# Antibody variants against an Intrasporangiaceae RNA polymerase

The target was RNA polymerase from Intrasporangiaceae, possibly a single domain of it.

Target sequence: MAGKHDDEFTAFATGAAPRLLRTAWMICGNPTDAEDLVQSAMVKVYLRWGRLRTREPLAYARRCILNDNIDTHRRRKRESPVGDFPEREHLDSEPEDTARLVSLLGQLPPRERQVVVLRHYVGLPESEVADLLDVSVGTVKSSGSRGLARLREALTAQDLKEGHHA

Starting antibody Fv, numbered sequentially along each chain: VH: EVQLVQSGAEVKKPGASVKVSCKASGYTITDYVTHWVRQAPGQGLEWIGGIFPKMDATYYRRKFQGRVTMTADTSTSTVYMELSSLRSEDTAVYYCARDLYEPNSLGYDLAYWGQGTLVTVSS VL: DVQVTQSPSSLSASVGDRVTITCRSSQSSESLSGLIEISWYLHKPGKAPQLLIYDTSKRASGVPDRFSGSGSGTDFTLTISSLQPEDFATYYCLQEDMGKLTFGQGTKVEIK

Here is the predicted structure of the unmutated complex.
Amino acid sequence: MAGKHDDEFTAFATGAAPRLLRTAWMICGNPTDAEDLVQSAMVKVYLRWGRLRTREPLAYARRCILNDNIDTHRRRKRESPVGDFPEREHLDSEPEDTARLVSLLGQLPPRERQVVVLRHYVGLPESEVADLLDVSVGTVKSSGSRGLARLREALTAQDLKEGHHA
Amino acid sequence: EVQLVQSGAEVKKPGASVKVSCKASGYTITDYVTHWVRQAPGQGLEWIGGIFPKMDATYYRRKFQGRVTMTADTSTSTVYMELSSLRSEDTAVYYCARDLYEPNSLGYDLAYWGQGTLVTVSS
Amino acid sequence: DVQVTQSPSSLSASVGDRVTITCRSSQSSESLSGLIEISWYLHKPGKAPQLLIYDTSKRASGVPDRFSGSGSGTDFTLTISSLQPEDFATYYCLQEDMGKLTFGQGTKVEIK
């Protein structure tokens, strides 16, 4: 039986899913894995909707995505010793610029990538990122600074390869 | 009336597997999370995991990941928990429980419990 | 994984005493502390656990009003205002986090 808040949950999920999907994709590097992370998080939000609807459902969903990505990465290391980022699949609704950004973010260590995405794509304040990642604000500042520096270096190197972009 | 009836006691040797059943009545098992909780002799309650059949979702405590499998059979209204590679410390009473959660309104509060199944692992 | 710590591990009390049991979550994040809710259970040997309090402070159906729950952030309490003979049992708190449940280690309430 549908719950009495199913319409409200559906509105939340529809409104939040595109941004959550792009966030998950930027963190994990694979659009199919990103869809799975968002779907899993939305099931958890749904099961808690009566409590979350008047609280912070978006923050809860982000935390689930981050935690599930860590668990998925840990499980794959035990079951398949493949590299950090799986092979890329197309995200057909987003053009080359999005795929290029995901590729550049893939060159960052995982912590630096997470901080850069949350701070600068999602736009969260440092204290909230520190809470989400369970690290100090100082770690968020330093990882963010190093992550942006690495991203600038990667972008410059890519521009030199392509020529005329600079 | 919500009711959860579990399978009977089991005696197993180390290294074997056990599959405990939890037959539900008074509700549709696909609409709820069914949780499994155990208590070893002299120990507290320990959550093992849960299953939400509607979304084919399972949730396992990290220490049981890789040894536990939860499944549901909607035609018999029965949930199963299988624990493999049994050790003597797996000797416990195993409970199934349904949470108080009504779809999208309440949290993970375990209001309805089975009677428990004693699993003994002896060498 | 979240850890949930109960205090005390055991206590001795007489019928009529006020009993307070505390439960603390290892989650320290300020942005997450408003999402923490605790439920409380009573457990006697040979019986299934019984839900007493859910959503931190709401009594389950049929639970006497001498049982009350309170708390916020990471610190929560169960209070029994006047202990009755049937209240001698082991009490557990339970927290959900990201679809996973964690029990406290339990508090055994014994006859003095």

All structures and binding effects described here were computed, not measured.

## Heavy N104I and light D97K

After heavy N104I and light D97K, the antibody was predicted to hold the target far more loosely than the parent sequence did. Light Asp97 in CDR-L3 had formed a salt bridge with target Arg63, whereas heavy Asn104 in CDR-H3 had only grazed target His5 and Gly50. A lysine facing that arginine was a plausible culprit, but the paired changes gave no reliable structure to inspect. Both were dropped.

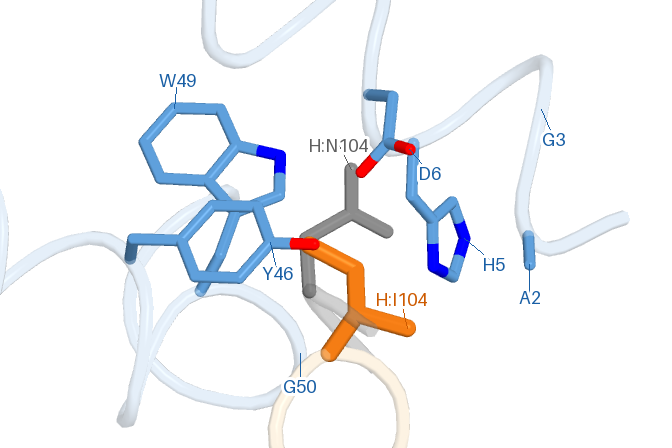
Heavy N104I near target His5, Tyr46 and Gly50, with the old side chain gray, the new one orange and target residues blue. In every panel, a dashed line is a polar contact in that particular model; the text counts only contacts that most of the models share.

## Heavy K54N and light L32Y

With heavy K54N and light L32Y, modelled binding was impaired. In CDR-L1, Leu32 had rested against target Arg63, and tyrosine also reached target Ala59 and Leu132. In CDR-H2, Asn54 gave up the lysine's faint contact with target Tyr46. These contacts did not readily explain the loss, and the parent sequence stayed.

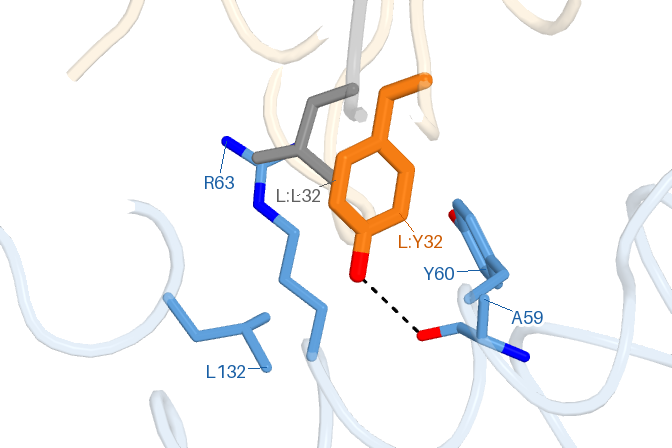
Light L32Y with target Ala59, Tyr60, Arg63 and Leu132.

## Heavy L106D

Heavy L106D was expected to improve binding, and it was carried forward. Leu106 in CDR-H3 had brushed target Leu47 and Arg48, while the aspartate made no lasting contact. The antibody shifted, however, bringing heavy Pro103 against target Tyr46 and light Ser33 against target Ala59 and Arg63. Some contacts were lost, including the salt bridge from light Glu37 to target Arg55. The benefit was probably indirect, arising from how the loops settled.

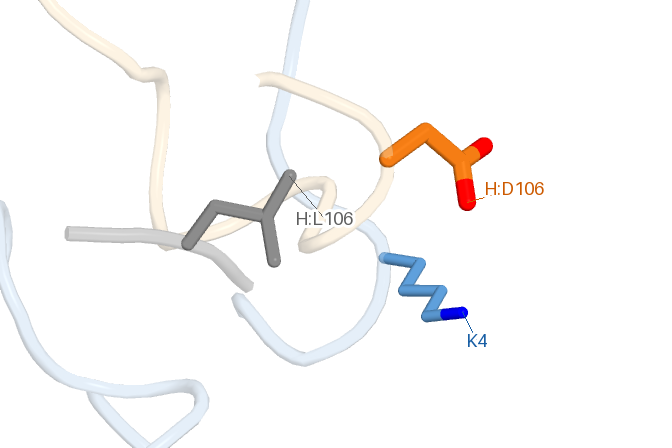
Heavy L106D with target Lys4, the old binder laid onto the new pose.

## Light L32W/S33G

Predicted affinity after light L32W/S33G fell below that of the new parent sequence. Leu32 now sat at the fringe of the interface, and tryptophan added packing against target Arg63, Asp131 and Leu132. Glycine, though, surrendered the hold of Ser33 on target Ala59, Arg63 and Leu132. That loss, or a more flexible CDR-L1, may have outweighed the larger ring. Neither change was kept.

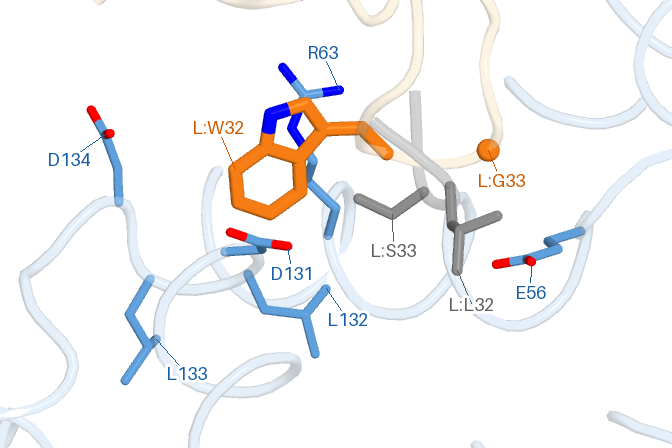
Light L32W/S33G with target Glu56, Arg63, Asp131 and Leu132, the old binder laid onto the new pose.

## Heavy Y32V/P103W

Modelling suggested that, upon heavy Y32V/P103W, the antibody roughly retained its affinity. Valine in CDR-H1 lost only a glancing contact with target Met1. In CDR-H3, tryptophan kept the proline's packing against target Tyr46 and exchanged target Leu47 for Ala2 and Asp6. The trade appeared even, and the parent sequence stood.

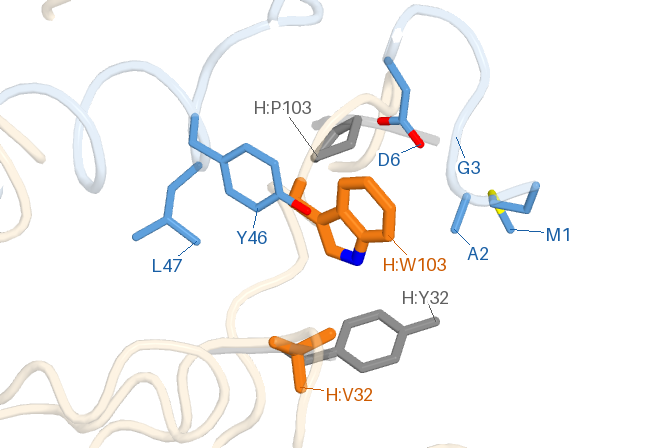
Heavy Y32V/P103W with target Met1, Ala2, Asp6, Tyr46 and Leu47.

## Heavy D31N

After heavy D31N, the antibody was computed to hold on about as tightly as the parent sequence. Asp31 in CDR-H1 had hydrogen-bonded to the backbone of target Met1, which the neutral amide scarcely reached. Heavy Pro103 also slipped off target Tyr46. Neither contact seemed essential, and the change was not retained.

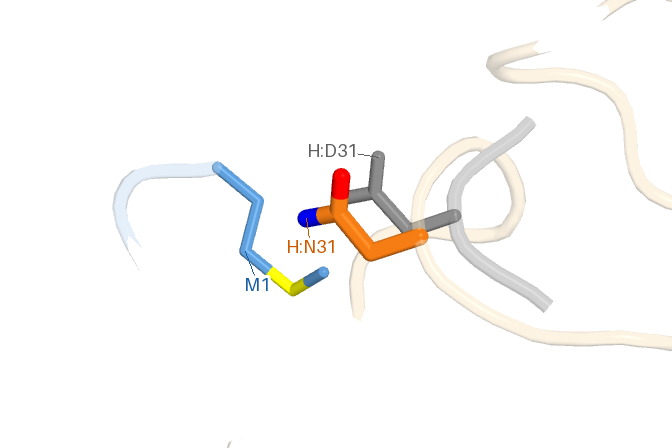
Heavy D31N beside target Met1.

## Light M98W

Under light M98W, predicted binding was severely impaired. Met98 in CDR-L3 had nestled among target Tyr60, Arg63, Cys64 and Asn67, its backbone hydrogen-bonded to Tyr60. Tryptophan lost that bond and the Asn67 contact, the antibody shifted, and light Ser31 lost its hydrogen bond to target Asp131. The rigid indole was probably too bulky for a site that suited flexible methionine, which stayed.

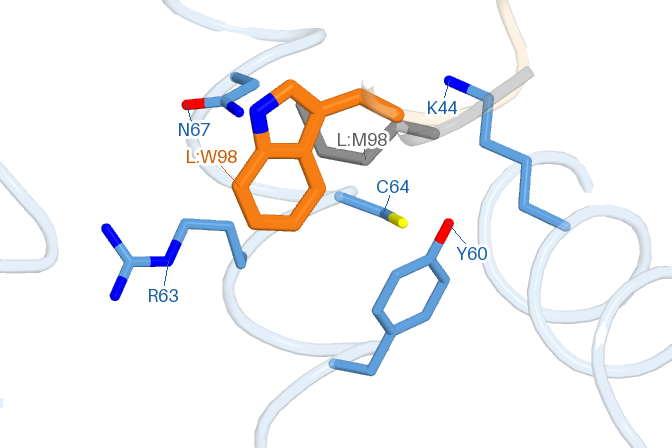
Light M98W among target Tyr60, Arg63, Cys64 and Asn67.

## Heavy S105R

Heavy S105R was expected to leave binding much as it was. Neither serine nor arginine at this CDR-H3 position engaged the target consistently. CDR-L1 meanwhile exchanged contacts, with light Leu32 replacing Ser33 against target Arg63 and light Ser29 hydrogen-bonding to target Asp131. The added charge apparently found no partner, and the change was left behind.

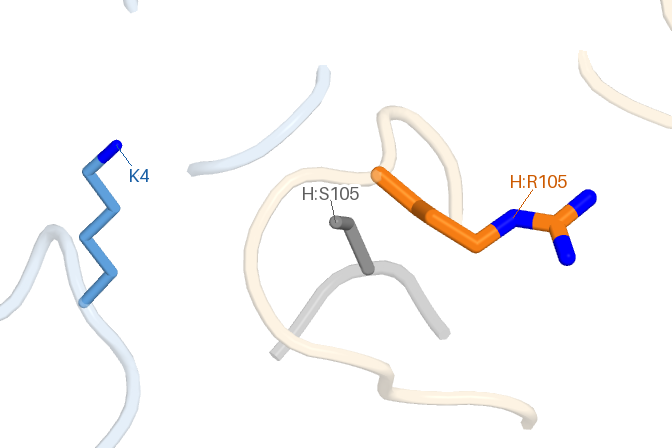
Heavy S105R with target Lys4.

## Heavy K54P and light M98T

Modelling suggested that, upon heavy K54P and light M98T, the antibody lost affinity. Light Thr98 hydrogen-bonded to target Asn67 and, through its backbone, to target Lys44 and Tyr60, but its packing shrank to Arg63 and Cys64. Heavy Pro54 lost marginal contacts with target Met1 and Tyr46. Threonine may have underfilled the site, or proline may have strained CDR-H2; this step could not separate them. Both were discarded.

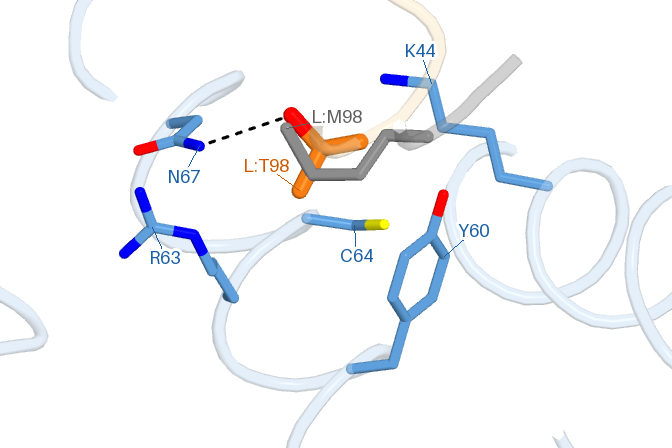
Light M98T among target Lys44, Tyr60, Arg63, Cys64 and Asn67.

## Heavy Y101M and light M98L

After heavy Y101M and light M98L, the predicted grip was about as tight as that of the parent sequence, which remained in place. Light Leu98 kept all of methionine's packing partners without the backbone bond to target Tyr60, suggesting that a medium-sized hydrophobic side chain sufficed. In CDR-H3, Met101 met target Leu47 where tyrosine had skimmed target Met1. Light Leu35 lost some packing, so gains and losses may have cancelled.

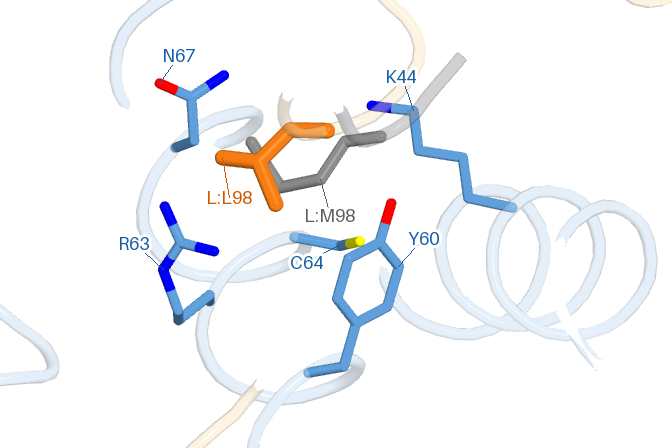
Light M98L among target Tyr60, Arg63, Cys64 and Asn67.

## Light G34R/G99Q

With light G34R/G99Q, computed binding improved, and both changes joined the parent sequence. Gly34 in CDR-L1 had offered only a backbone hydrogen bond to target Arg55. Arginine kept it, formed salt bridges with target Asp131 and Asp134, and hydrogen-bonded to the Asp131 backbone. It also lay against target Arg63, where the nearby carboxylates plausibly offset the like charges. In CDR-L3, Gln99 reached target Leu47, whereas glycine had lacked a stable partner. The salt bridges offered an attractive explanation, but neither change was tested alone.

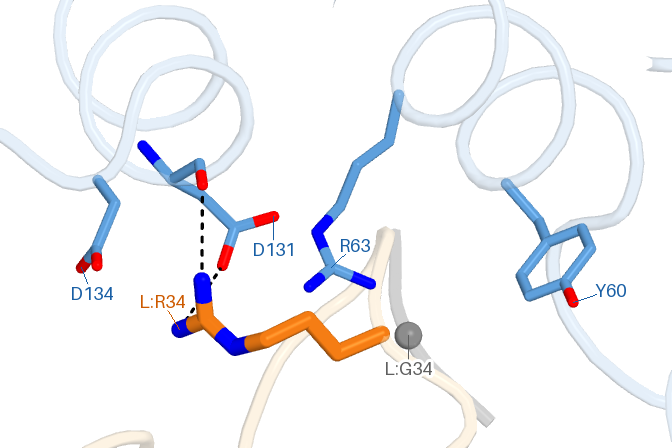
Light G34R with target Tyr60, Arg63, Asp131 and Asp134.

## Light S31N/S33I

Light S31N/S33I was expected to weaken binding and was not kept. Both CDR-L1 serines had hydrogen-bonded to target Asp131. Asn31 instead leaned on target Glu128, Ile33 disengaged, and the backbone bonds from light positions 31 and 34 to target Arg55 disappeared. Small hydroxyl side chains seemed better suited to this close polar network.

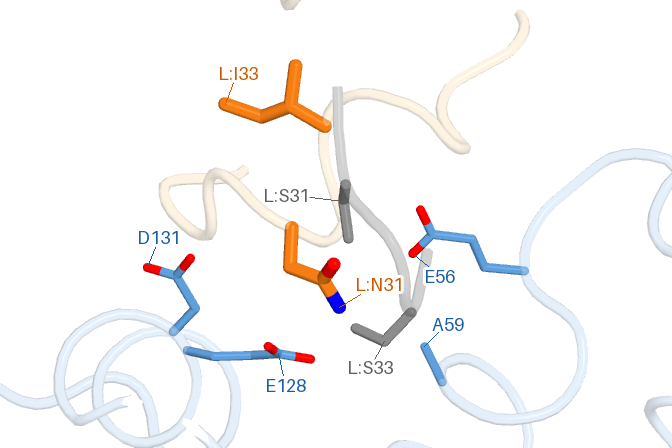
Light S31N/S33I with target Glu56, Ala59, Glu128 and Asp131, the old binder laid onto the new pose.

## Heavy M55F and light E96D

Predicted affinity after heavy M55F and light E96D was reduced. Phe55 in CDR-H2 kept methionine's contact with target Val43 and added target Tyr46, Glu79, Ser80 and Pro81. In CDR-L3, Asp96 preserved the salt bridge to target Arg48, but neighbouring light Asp97 lost its bridge to target Arg63. The shorter acid may have tugged the loop, or the ring may have disturbed the fit. The parent sequence stayed.

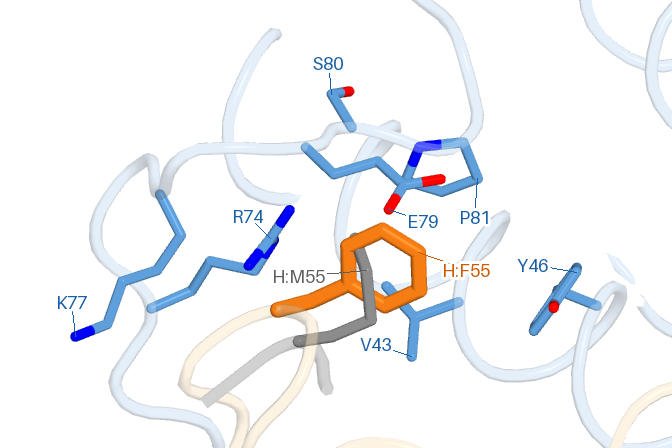
Heavy M55F with target Val43, Tyr46, Glu79, Ser80 and Pro81.

## Light L32D/S33F

Modelling suggested that, upon light L32D/S33F, the antibody lost affinity, and the pair was dropped. Leu32 had lain against target Glu56 and Glu128, acids likely to repel the aspartate, which kept only a faint contact with Glu56. Phe33 touched target Ala59, Glu128 and Asp131 but lacked the serine's hydrogen bonds to Asp131. Either change could have been responsible.

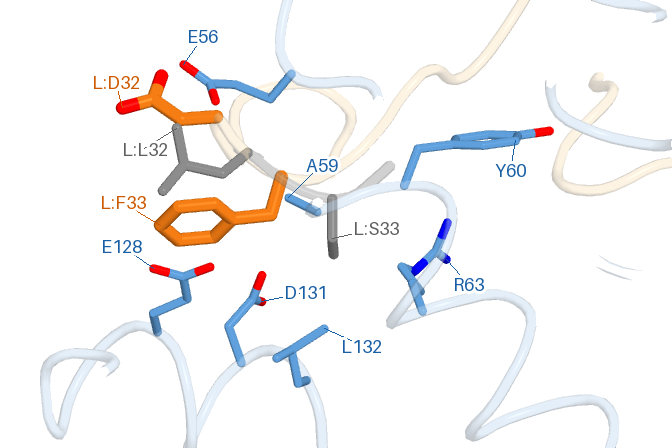
Light L32D/S33F with target Glu56, Ala59, Glu128 and Asp131.

## The resulting design and the target's preferences

The best design combined heavy L106D with light G34R/G99Q and was predicted to bind far better than the starting antibody.

Final sequence: VH: EVQLVQSGAEVKKPGASVKVSCKASGYTITDYVTHWVRQAPGQGLEWIGGIFPKMDATYYRRKFQGRVTMTADTSTSTVYMELSSLRSEDTAVYYCARDLYEPNSDGYDLAYWGQGTLVTVSS VL: DVQVTQSPSSLSASVGDRVTITCRSSQSSESLSRLIEISWYLHKPGKAPQLLIYDTSKRASGVPDRFSGSGSGTDFTLTISSLQPEDFATYYCLQEDMQKLTFGQGTKVEIK

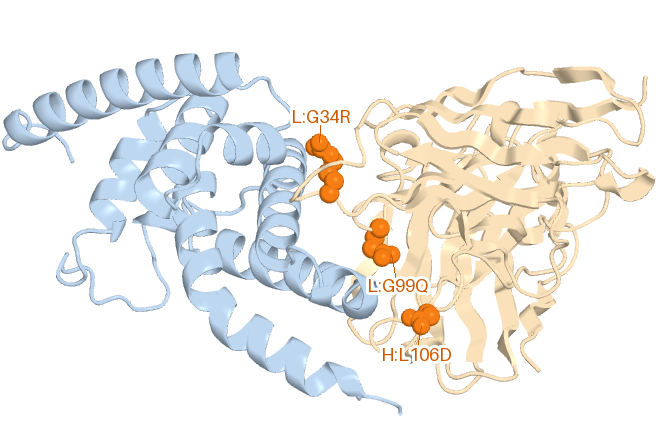
The whole final complex, with the target pale blue, the binder pale orange and side chains that differ from the start as orange spheres.

The predictions favored a binder that matched both of the target's charged surfaces. Acids at heavy Asp99 and light Glu37, Asp55, Glu96 and Asp97 met the basic group of target Arg48, Arg51 and Arg63. Light Arg34 paired with target Asp131 and Asp134, while the small light Ser31 and Ser33 hydrogen-bonded to Asp131.

They also favored hydrophobic cover. Heavy Val33, Phe52, Met55 and Pro103 lay over the helical patch of target Val43, Tyr46 and Leu47, and light Leu35 against target Leu52 and Tyr60. Light position 98 suited methionine, with leucine apparently tolerated. Heavy position 106 did better with aspartate than leucine despite having no steady partner.

The clearest thing to avoid was tryptophan at light 98. Paired changes also argued, less conclusively, against threonine there, reversing the charge of light Asp97, shortening light Glu96, or replacing light Leu32 or Ser33. Larger aromatic side chains often reached more of the target, but no step that introduced one improved predicted binding.